# Editing a minibinder against a CENP-V/GFA domain-containing protein

The target is a CENP-V/GFA domain-containing protein from *Methylorubrum extorquens*.

Target sequence: MRYEIRSPPLRVTLCHCRFCQRTTGSSHLVEPLFDRADLHVTAGVPTVYRHRSEGSGRHLDLHFCPVCGTTLFMTFERFPGLCGVYAGTLDDPAAIEVRPDNAKQVFVASARPEAVLLPGLATFAGPAMDAAGVPHAPRVHDAPQIVGRRGCEPLPGDDAQPR

Starting binder: NRKEEALREIHKILFRKFGDSVAYMLNDEKFRFILSKFGIDEEEFKKLGDAQKAMEYFAKNFSEEDLEEMLSLLR

Backbone model:
């Protein structure tokens, strides 16, 4: 199963929610976001698992290779024009730049205690905005931050919902 | 079709610059000027909340020609 995307990412989300931890088997997902129309499956047929968020009740679809089990990208009921790619599944993952002007760190309240948060990025304890679309205030650190129980203050979000 | 392509390109530009939230779009003076040019009330636009809702609003309320003009102003 292969896919390609010919455009740069629109933005990049580093998501530490429990769902992303489970689906990556890692501390977080590095998720470049693209226009769904720019993603083309070039070989094989992905299997789709439809996940219902326990918080919002909305669905997202995980697209994975039925032969090797690799989760490749997700699509969203709430944002049907977008897709989120699992950056580690790209042939050249280093081509995805993570910069203060294009990236954010979300759900860091759920982050593993040994996780290191990047300096300079907008950082949120939960989602970056509430259900009405009102943005939460970000925290931006000057130096790398080890999450630790005392090193990561939760920002109360109205809807700190996992994916 | 050309309307859908214009909408996709508008969405890419806005999402790249401002992310998900309409509130961030409304902090940008160039974007606010564009809204004014198309007769869009900022307070009503603010209520849309996120970029997906903003694109649905544009699709519902504007012609292909209007969206192509909006795109040219954003570029």
């Amino acid at each position: 199963m292969r896919y390609e995307i010919r455009s740069p990412p629109l933005r990049v989300t580093l998501c530490h929610c429990r769902f992303c931890q489970r689906t990556t088997g890692s501390s977080h997902l590095v998720e470049p976001l693209f226009d769904r129309a720019d993603l083309h499956v070039t070989a094989g047929v992905p299997t789709v698992y439809r996940h219902r968020s326990e918080g919002s009740g909305r669905h997202l679809d995980l697209h994975f290779c039925p032969v090797c089990g690799t989760t490749l990208f997700m699509t969203f009921e709430r944002f049907p024009g977008l897709c989120g790619v699992y950056a580690g599944t790209l042939d050249d993952p280093a081509a995805i730049e993570v910069r203060p002007d294009n990236a954010k760190q979300v759900f860091v309240a759920s982050a593993r205690p040994e996780a290191v948060l990047l300096p300079g990025l907008a950082t949120f304890a939960g989602p970056a905005m509430d259900a009405a679309g009102v943005p939460h205030a970000p925290r931006v650190h000057d130096a790398p931050q080890i999450v630790g129980r005392r090193g990561c203050e939760p920002l109360p979000g109205d809807d700190a919902q996992p994916r | 079709n050309r309307k859908e392509e214009a909408l996709r390109e508008i969405h890419k530009i806005l999402f790249r610059k401002f992310g998900d939230s309409v509130a961030y779009m409304l902090n940008d003076e160039k974007f606010r000027f564009i809204l004014s040019k198309f007769g869009i009330d900022e307070e009503e636009f603010k209520k849309l909340g996120d970029a997906q809702k903003a694109m649905e609003y544009f699709a519902k309320n504007f012609s292909e020609e209007d969206l192509e003009e909006m795109l040219s102003l954003l570029r």

Every structure and outcome here comes from a computer model's predictions, and none is measured.

## 1. R8Q, K12A, F18M, D50G

The starting binder is the first template, the best design so far. Its K12 touches target L10 and D35 and forms a salt bridge with D38, while its D50 pairs with target R78. Binder R8 grazes target D35 and A37, and F18 grazes R11.

By the model, the variant is far less likely to bind, and it has no reliable placement. Losing the salt bridges is a plausible cause, but the four changes cannot be separated.

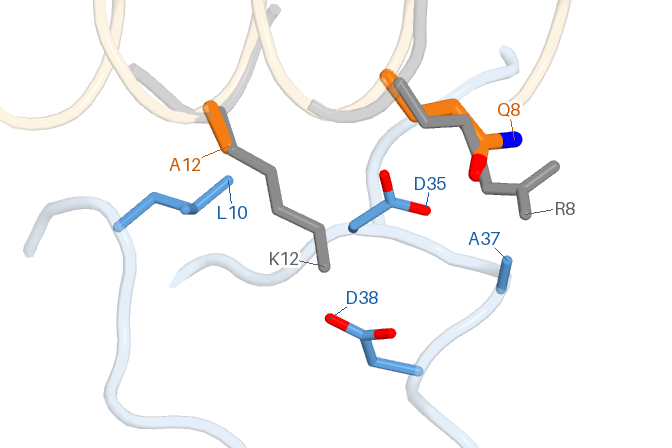
K12A and R8Q overlaid on the template's pose near target L10, D35, A37 and D38, with old side chains gray, new ones orange and target residues blue. Dashes in these pictures mark polar contacts in a single prediction; the text goes by what most predictions agree on, which may be fewer bonds.

## 2. K12H

Only binder K12 changes, at its site beside target L10, D35 and D38.

Binding becomes much less likely in the model, which cannot settle on a pose. Histidine is shorter and mostly uncharged, so it probably cannot replace lysine's reach toward the aspartates.

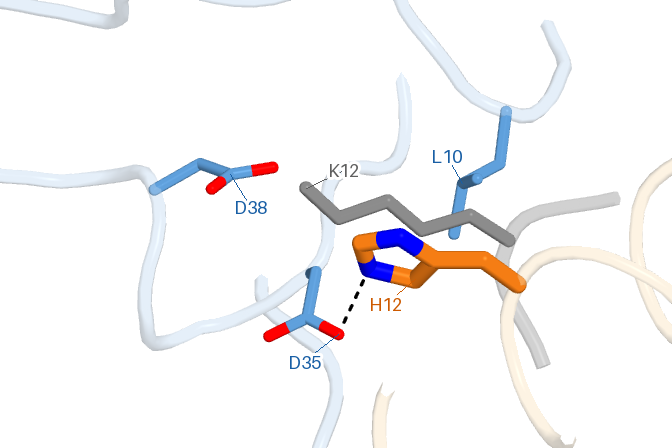
K12H with target L10, D35 and D38.

## 3. A23H

In the binder's second helix, A23 rests against target P135.

The model rates this variant more likely to bind, and it becomes the template. H23 touches both target V134 and P135, suggesting that a ring covers more of this loop than a methyl group can. Elsewhere, binder R8 gains salt bridges to target D35 and D38 and closer contact with A37, which may also help.

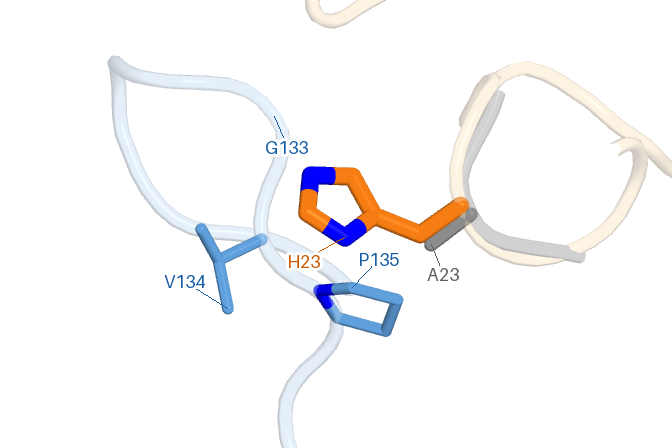
A23H with target G133, V134 and P135.

## 4. K12R

Arginine keeps the positive charge of binder K12, which lies along target L10 and D35 and pairs with D38.

The predicted chance of binding falls sharply, and no dependable pose emerges. Charge alone seems insufficient. Since histidine also fares badly, the site may need lysine's slender, flexible chain as well as its charged tip.

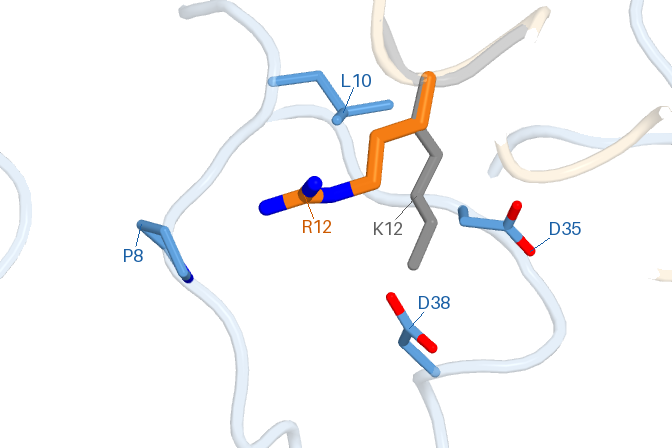
K12R overlaid on the template's pose near target P8, L10, D35 and D38.

## 5. R8E

Binder R8, in the first helix, now pairs with target D35 and D38 and touches A37.

With glutamate, the design is far less likely to bind, by the model, and its position is uncertain. A negative charge facing these aspartates would be expected to turn attraction into repulsion.

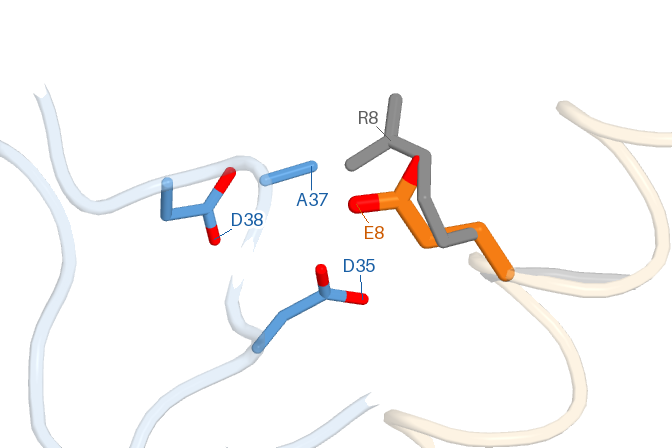
R8E overlaid on the template's pose near target D35, A37 and D38.

## 6. R8Q

The same binder arginine, facing target D35, A37 and D38, becomes a neutral, polar glutamine.

Again the model finds binding much less likely and offers no trustworthy pose. Repulsion therefore seems to be only part of glutamate's problem, as simply removing the long, positive side chain is costly.

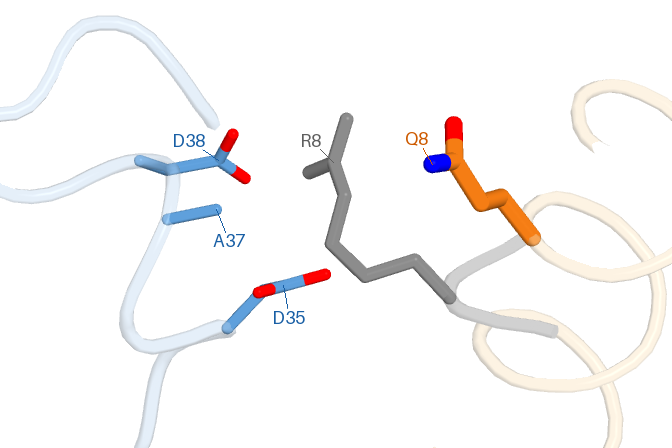
R8Q with target D35, A37 and D38.

## 7. K12A, R16K, D20V, H23N

Binder K12 sits at the target's L10, D35 and D38, and R16 touches L10 and makes a backbone hydrogen bond to R11. Binder D20 meets target M129, and H23 covers V134 and P135.

This combination is far less likely to bind in the model, which cannot place it reliably. Given steps 2 and 4, K12A could be enough to explain that, so we learn little about the other changes.

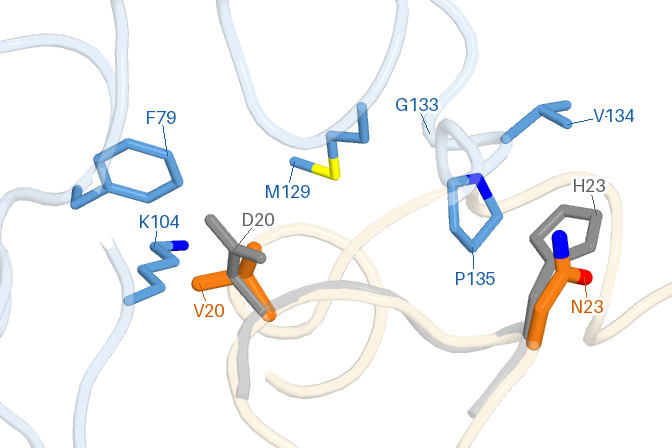
D20V and H23N overlaid on the template's pose near target F79, K104, M129, G133, V134 and P135.

## 8. R8Y, F18G, S21V, Q52M

Binder R8 pairs with the target's aspartates, and F18 brushes R11. The binder's loop residue S21 hydrogen-bonds to the backbone of target G133 and touches P135, while Q52 meets P80.

The model judges binding much less likely and leaves the pose unresolved. R8's charge and S21's hydroxyl both disappear, and glycine may loosen the first helix. Any of these could contribute.

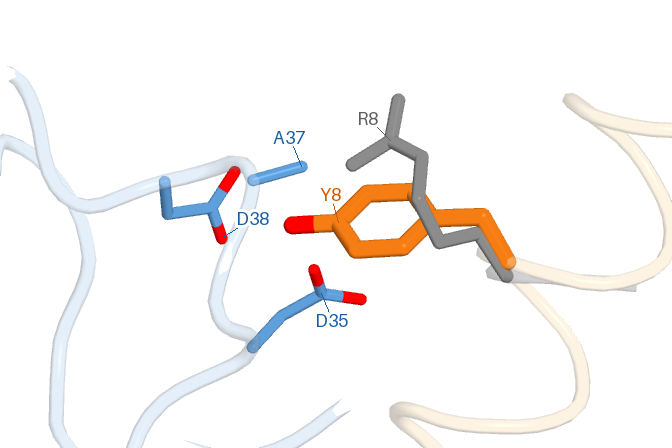
R8Y overlaid on the template's pose near target D35, A37 and D38.

## 9. A6V, H23Y, M25L, R32K

Of these binder residues, only H23 steadily touches the target, at V134 and P135.

By the model, the variant is about as likely to bind as the template, which stays. Y23 keeps those contacts and adds target G133, so another ring appears acceptable. Binder F15 and K17 gain backbone hydrogen bonds to target R11 and D20 pairs with K104, but R8 loses its salt bridges. These shifts may offset one another.

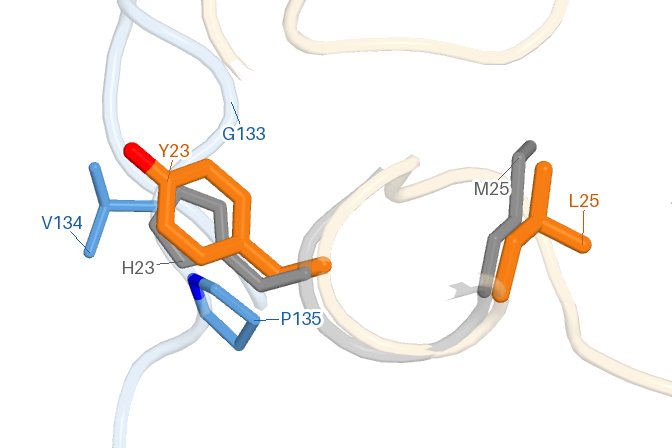
H23Y and M25L with target G133, V134 and P135.

## 10. R16Q

Late in the binder's first helix, R16 lies against target L10 and makes a backbone hydrogen bond to R11.

Glutamine leaves the design far less likely to bind, according to the model, with no clear pose. It has the same backbone groups, so the loss probably arises from the side chain, perhaps arginine's fit against L10. The contacts do not settle this.

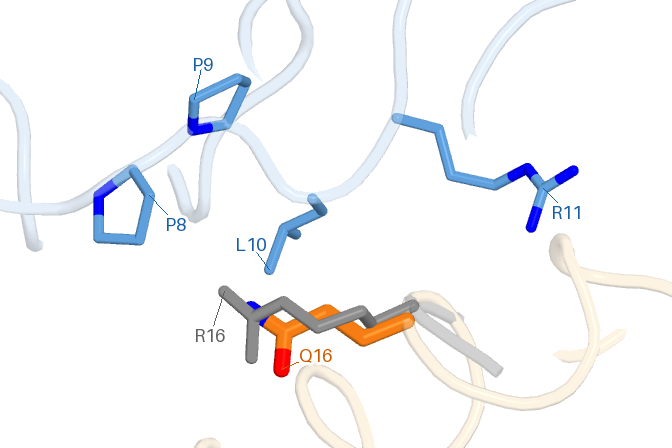
R16Q overlaid on the template's pose near target P8, P9, L10 and R11.

## 11. K17P

Binder K17, near the end of the first helix, makes only glancing contact with target R11.

The modelled likelihood of binding drops steeply, and the placement becomes unreliable. Proline lacks a backbone NH and restricts the chain's shape, so it probably distorts the stretch that presents binder F15 and R16 to the target.

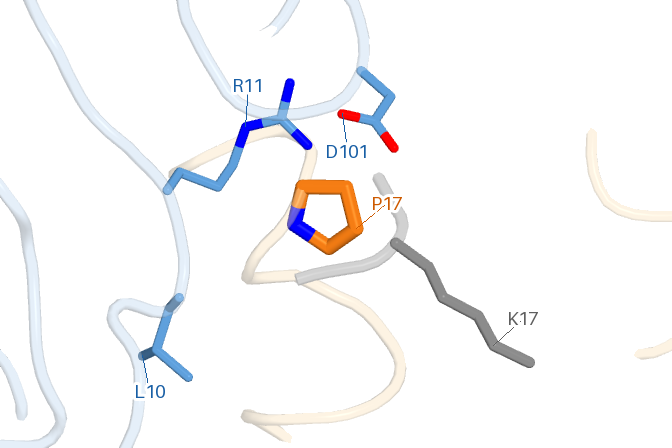
K17P overlaid on the template's pose near target L10, R11 and D101.

## 12. H11F, K12F, K17F, D50S

Binder H11 touches target L82, K12 meets L10 and the aspartates, K17 skims R11, and D50 pairs with R78.

The model considers this variant much less likely to bind and finds no convincing pose. K12F and D50S both remove salt bridges, and K12 has already proved sensitive. The result cannot tell us what each phenylalanine does alone.

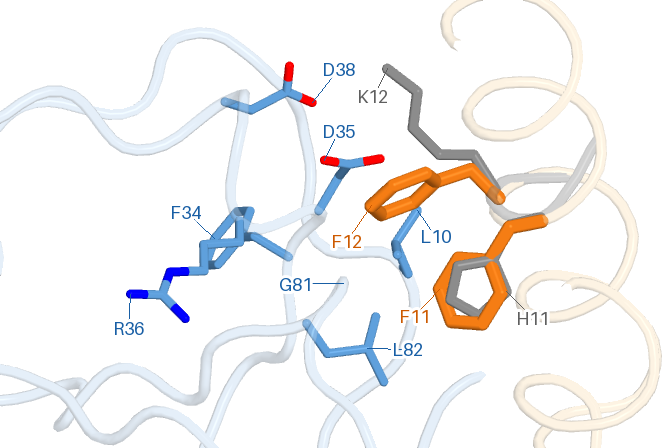
K12F and H11F overlaid on the template's pose near target L10, F34, D35, R36, D38, G81 and L82.

## 13. F15Y, R16M, S21Y, Y24M

Binder F15 nestles among target L10, R11, L33 and L82, with R16 alongside at L10 and R11. Binder S21 bonds to target G133, and both S21 and Y24 touch P135.

Binding is far less likely by the model, and no firm pose remains. F15Y may push a hydroxyl into a greasy site and S21Y may crowd the target's loop, though neither is tested alone.

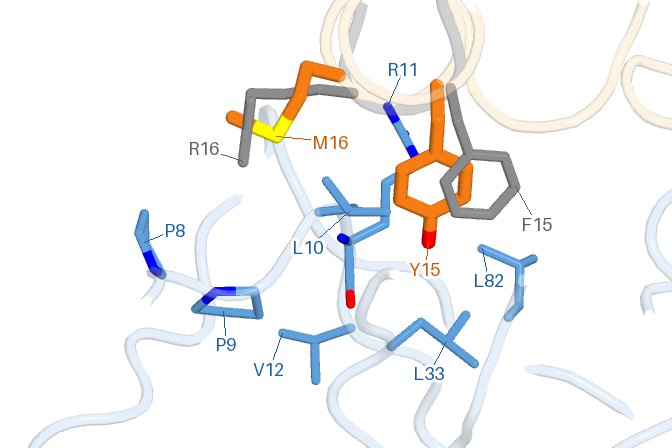
F15Y and R16M overlaid on the template's pose near target P8, P9, L10, R11, V12, L33 and L82.

## 14. H11F

This time binder H11, against target L82, is the only residue changed.

The design is more likely to bind, by the model, and becomes the template, retaining H23. F11 still touches target L82, and a nonpolar ring probably suits that leucine better. Binder K12 gains a salt bridge to target D35, D20 pairs with K104, and Q52 reaches F79. The loss in step 12 thus seems to come from the accompanying changes.

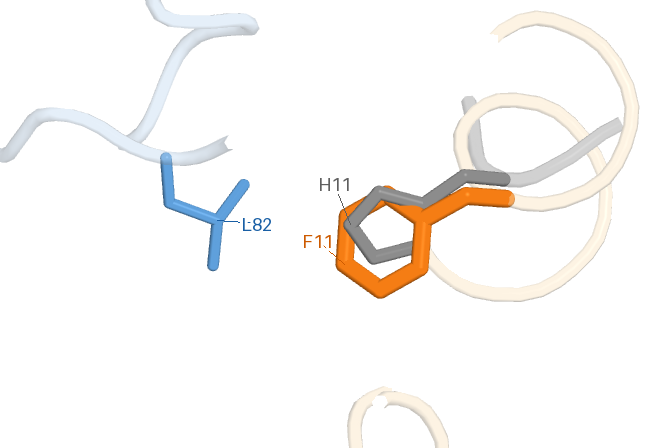
H11F with target L82.

## 15. R8K, F11L, F15Y, Y24D

In this template, binder R8 pairs with target D35, F11 meets L82, F15 fills the site around L10 and L33, and Y24 leans on P135.

The model makes this variant much less likely to bind and cannot position it dependably. Two aromatic rings are lost and a third gains a hydroxyl, which may weaken nonpolar packing. R8K cannot be judged separately.

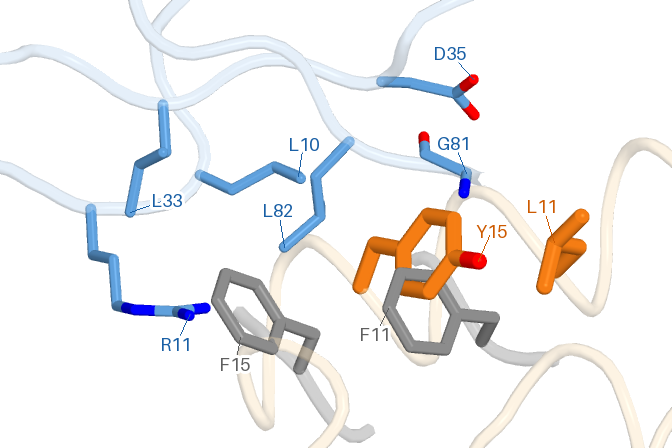
F15Y and F11L with target L10, R11, L33, D35, G81 and L82.

## 16. Y24E

Binder Y24, in the second helix, lies against target P135.

With glutamate, binding is far less likely in the model. E24 only brushes the proline, binder S21 loses its bond to target G133, and binder D20 switches from target K104 to R78. Aromatic rings stack well on proline, so tyrosine may anchor this side of the interface. The earlier methionine and aspartate variants fit that reading, though they carry other changes.

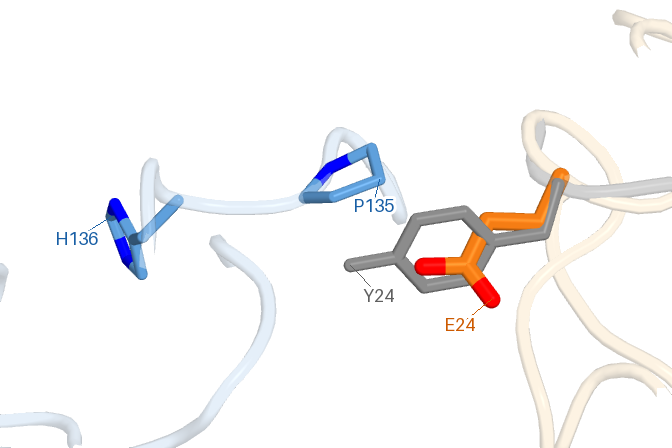
Y24E with target P135 and H136.

## 17. A51I, M55L, Y57F, E65K

None of these binder residues steadily touches the target. The first three lie in the fifth helix, and E65 is in the sixth.

By the model, the variant is more likely to bind, so all four changes enter the template. I51 now touches target F79, a natural partner for a larger hydrophobic side chain, while the others remain without steady contact. The new packing may explain the gain, but effects on the binder's own fold cannot be excluded.

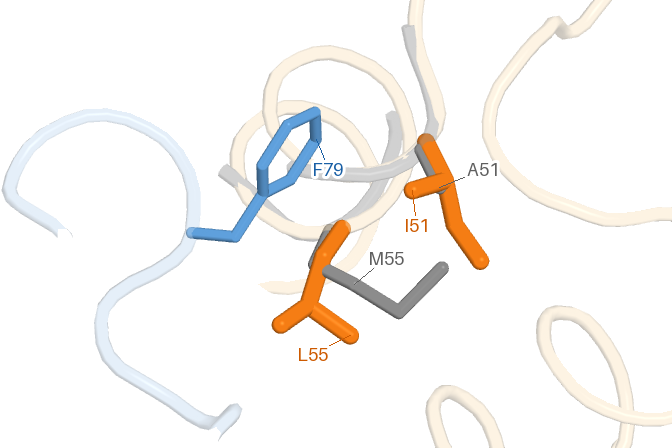
A51I and M55L with target F79.

## 18. Q52L

Next to I51, binder Q52 rests against target F79 and P80.

The model rates the leucine variant less likely to bind, and the template stays. L52 touches target R78 and F79 but leaves P80. Binder F11 gains contact with target F79 and D20 pairs with R78, while K12 loses its bridge to D38, and F15 and K17 lose their backbone bonds to R11. Leucine seems to shift the binder at the expense of its first helix.

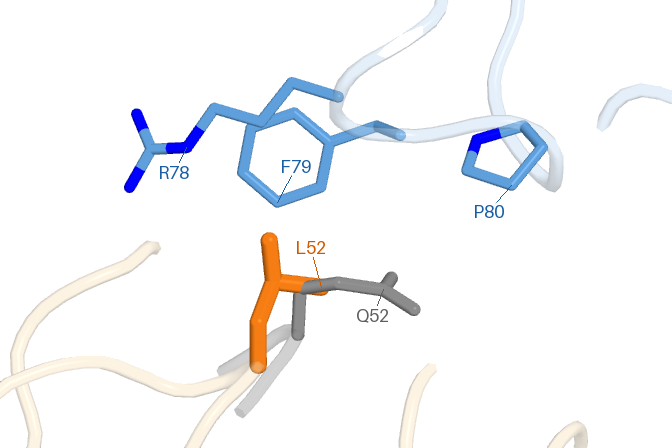
Q52L with target R78, F79 and P80.

## The final design

The best design comes from step 17 and carries H11F, A23H, A51I, M55L, Y57F and E65K. By the model, it is far more likely to bind than the starting binder, and its interface is predicted with confidence.

Final binder: NRKEEALREIFKILFRKFGDSVHYMLNDEKFRFILSKFGIDEEEFKKLGDIQKALEFFAKNFSEKDLEEMLSLLR

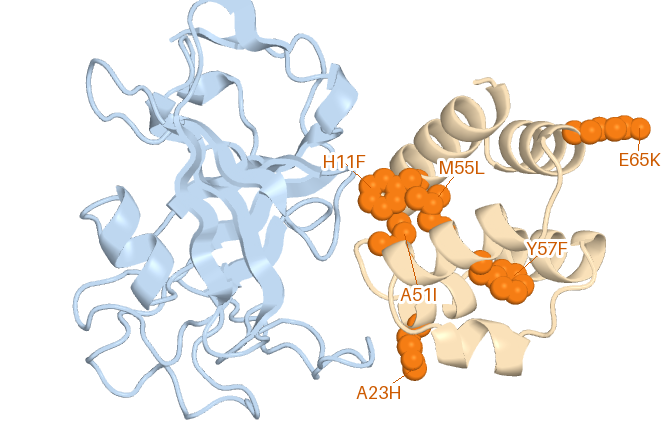
The final complex, with the target pale blue, the binder pale orange and side chains that differ from the start as orange spheres.

## What this target wants from a binder

The predictions favor a first helix that offers R8 and K12 to the target's acidic D35 and D38, and F11 and F15 to its nonpolar L10, L33 and L82. Binder R16 is also favored, with backbone hydrogen bonds from positions 15 to 17 engaging target R11.

At the target's G133–P135 loop, the favored arrangement is a small hydrogen-bonding S21 and rings at binder positions 23 and 24. Around target R78–P80, it is an acidic D50, glutamine at 52 and probably a hydrophobic residue at 51, while binder D20 pairs with target K104. Positions 15, 20, 21, 50 and 51 are never changed alone, so their preferences are less certain.

The predictions argue against glutamate or glutamine at binder position 8, histidine or even arginine at 12, glutamine at 16, proline at 17, glutamate at 24 and leucine at 52.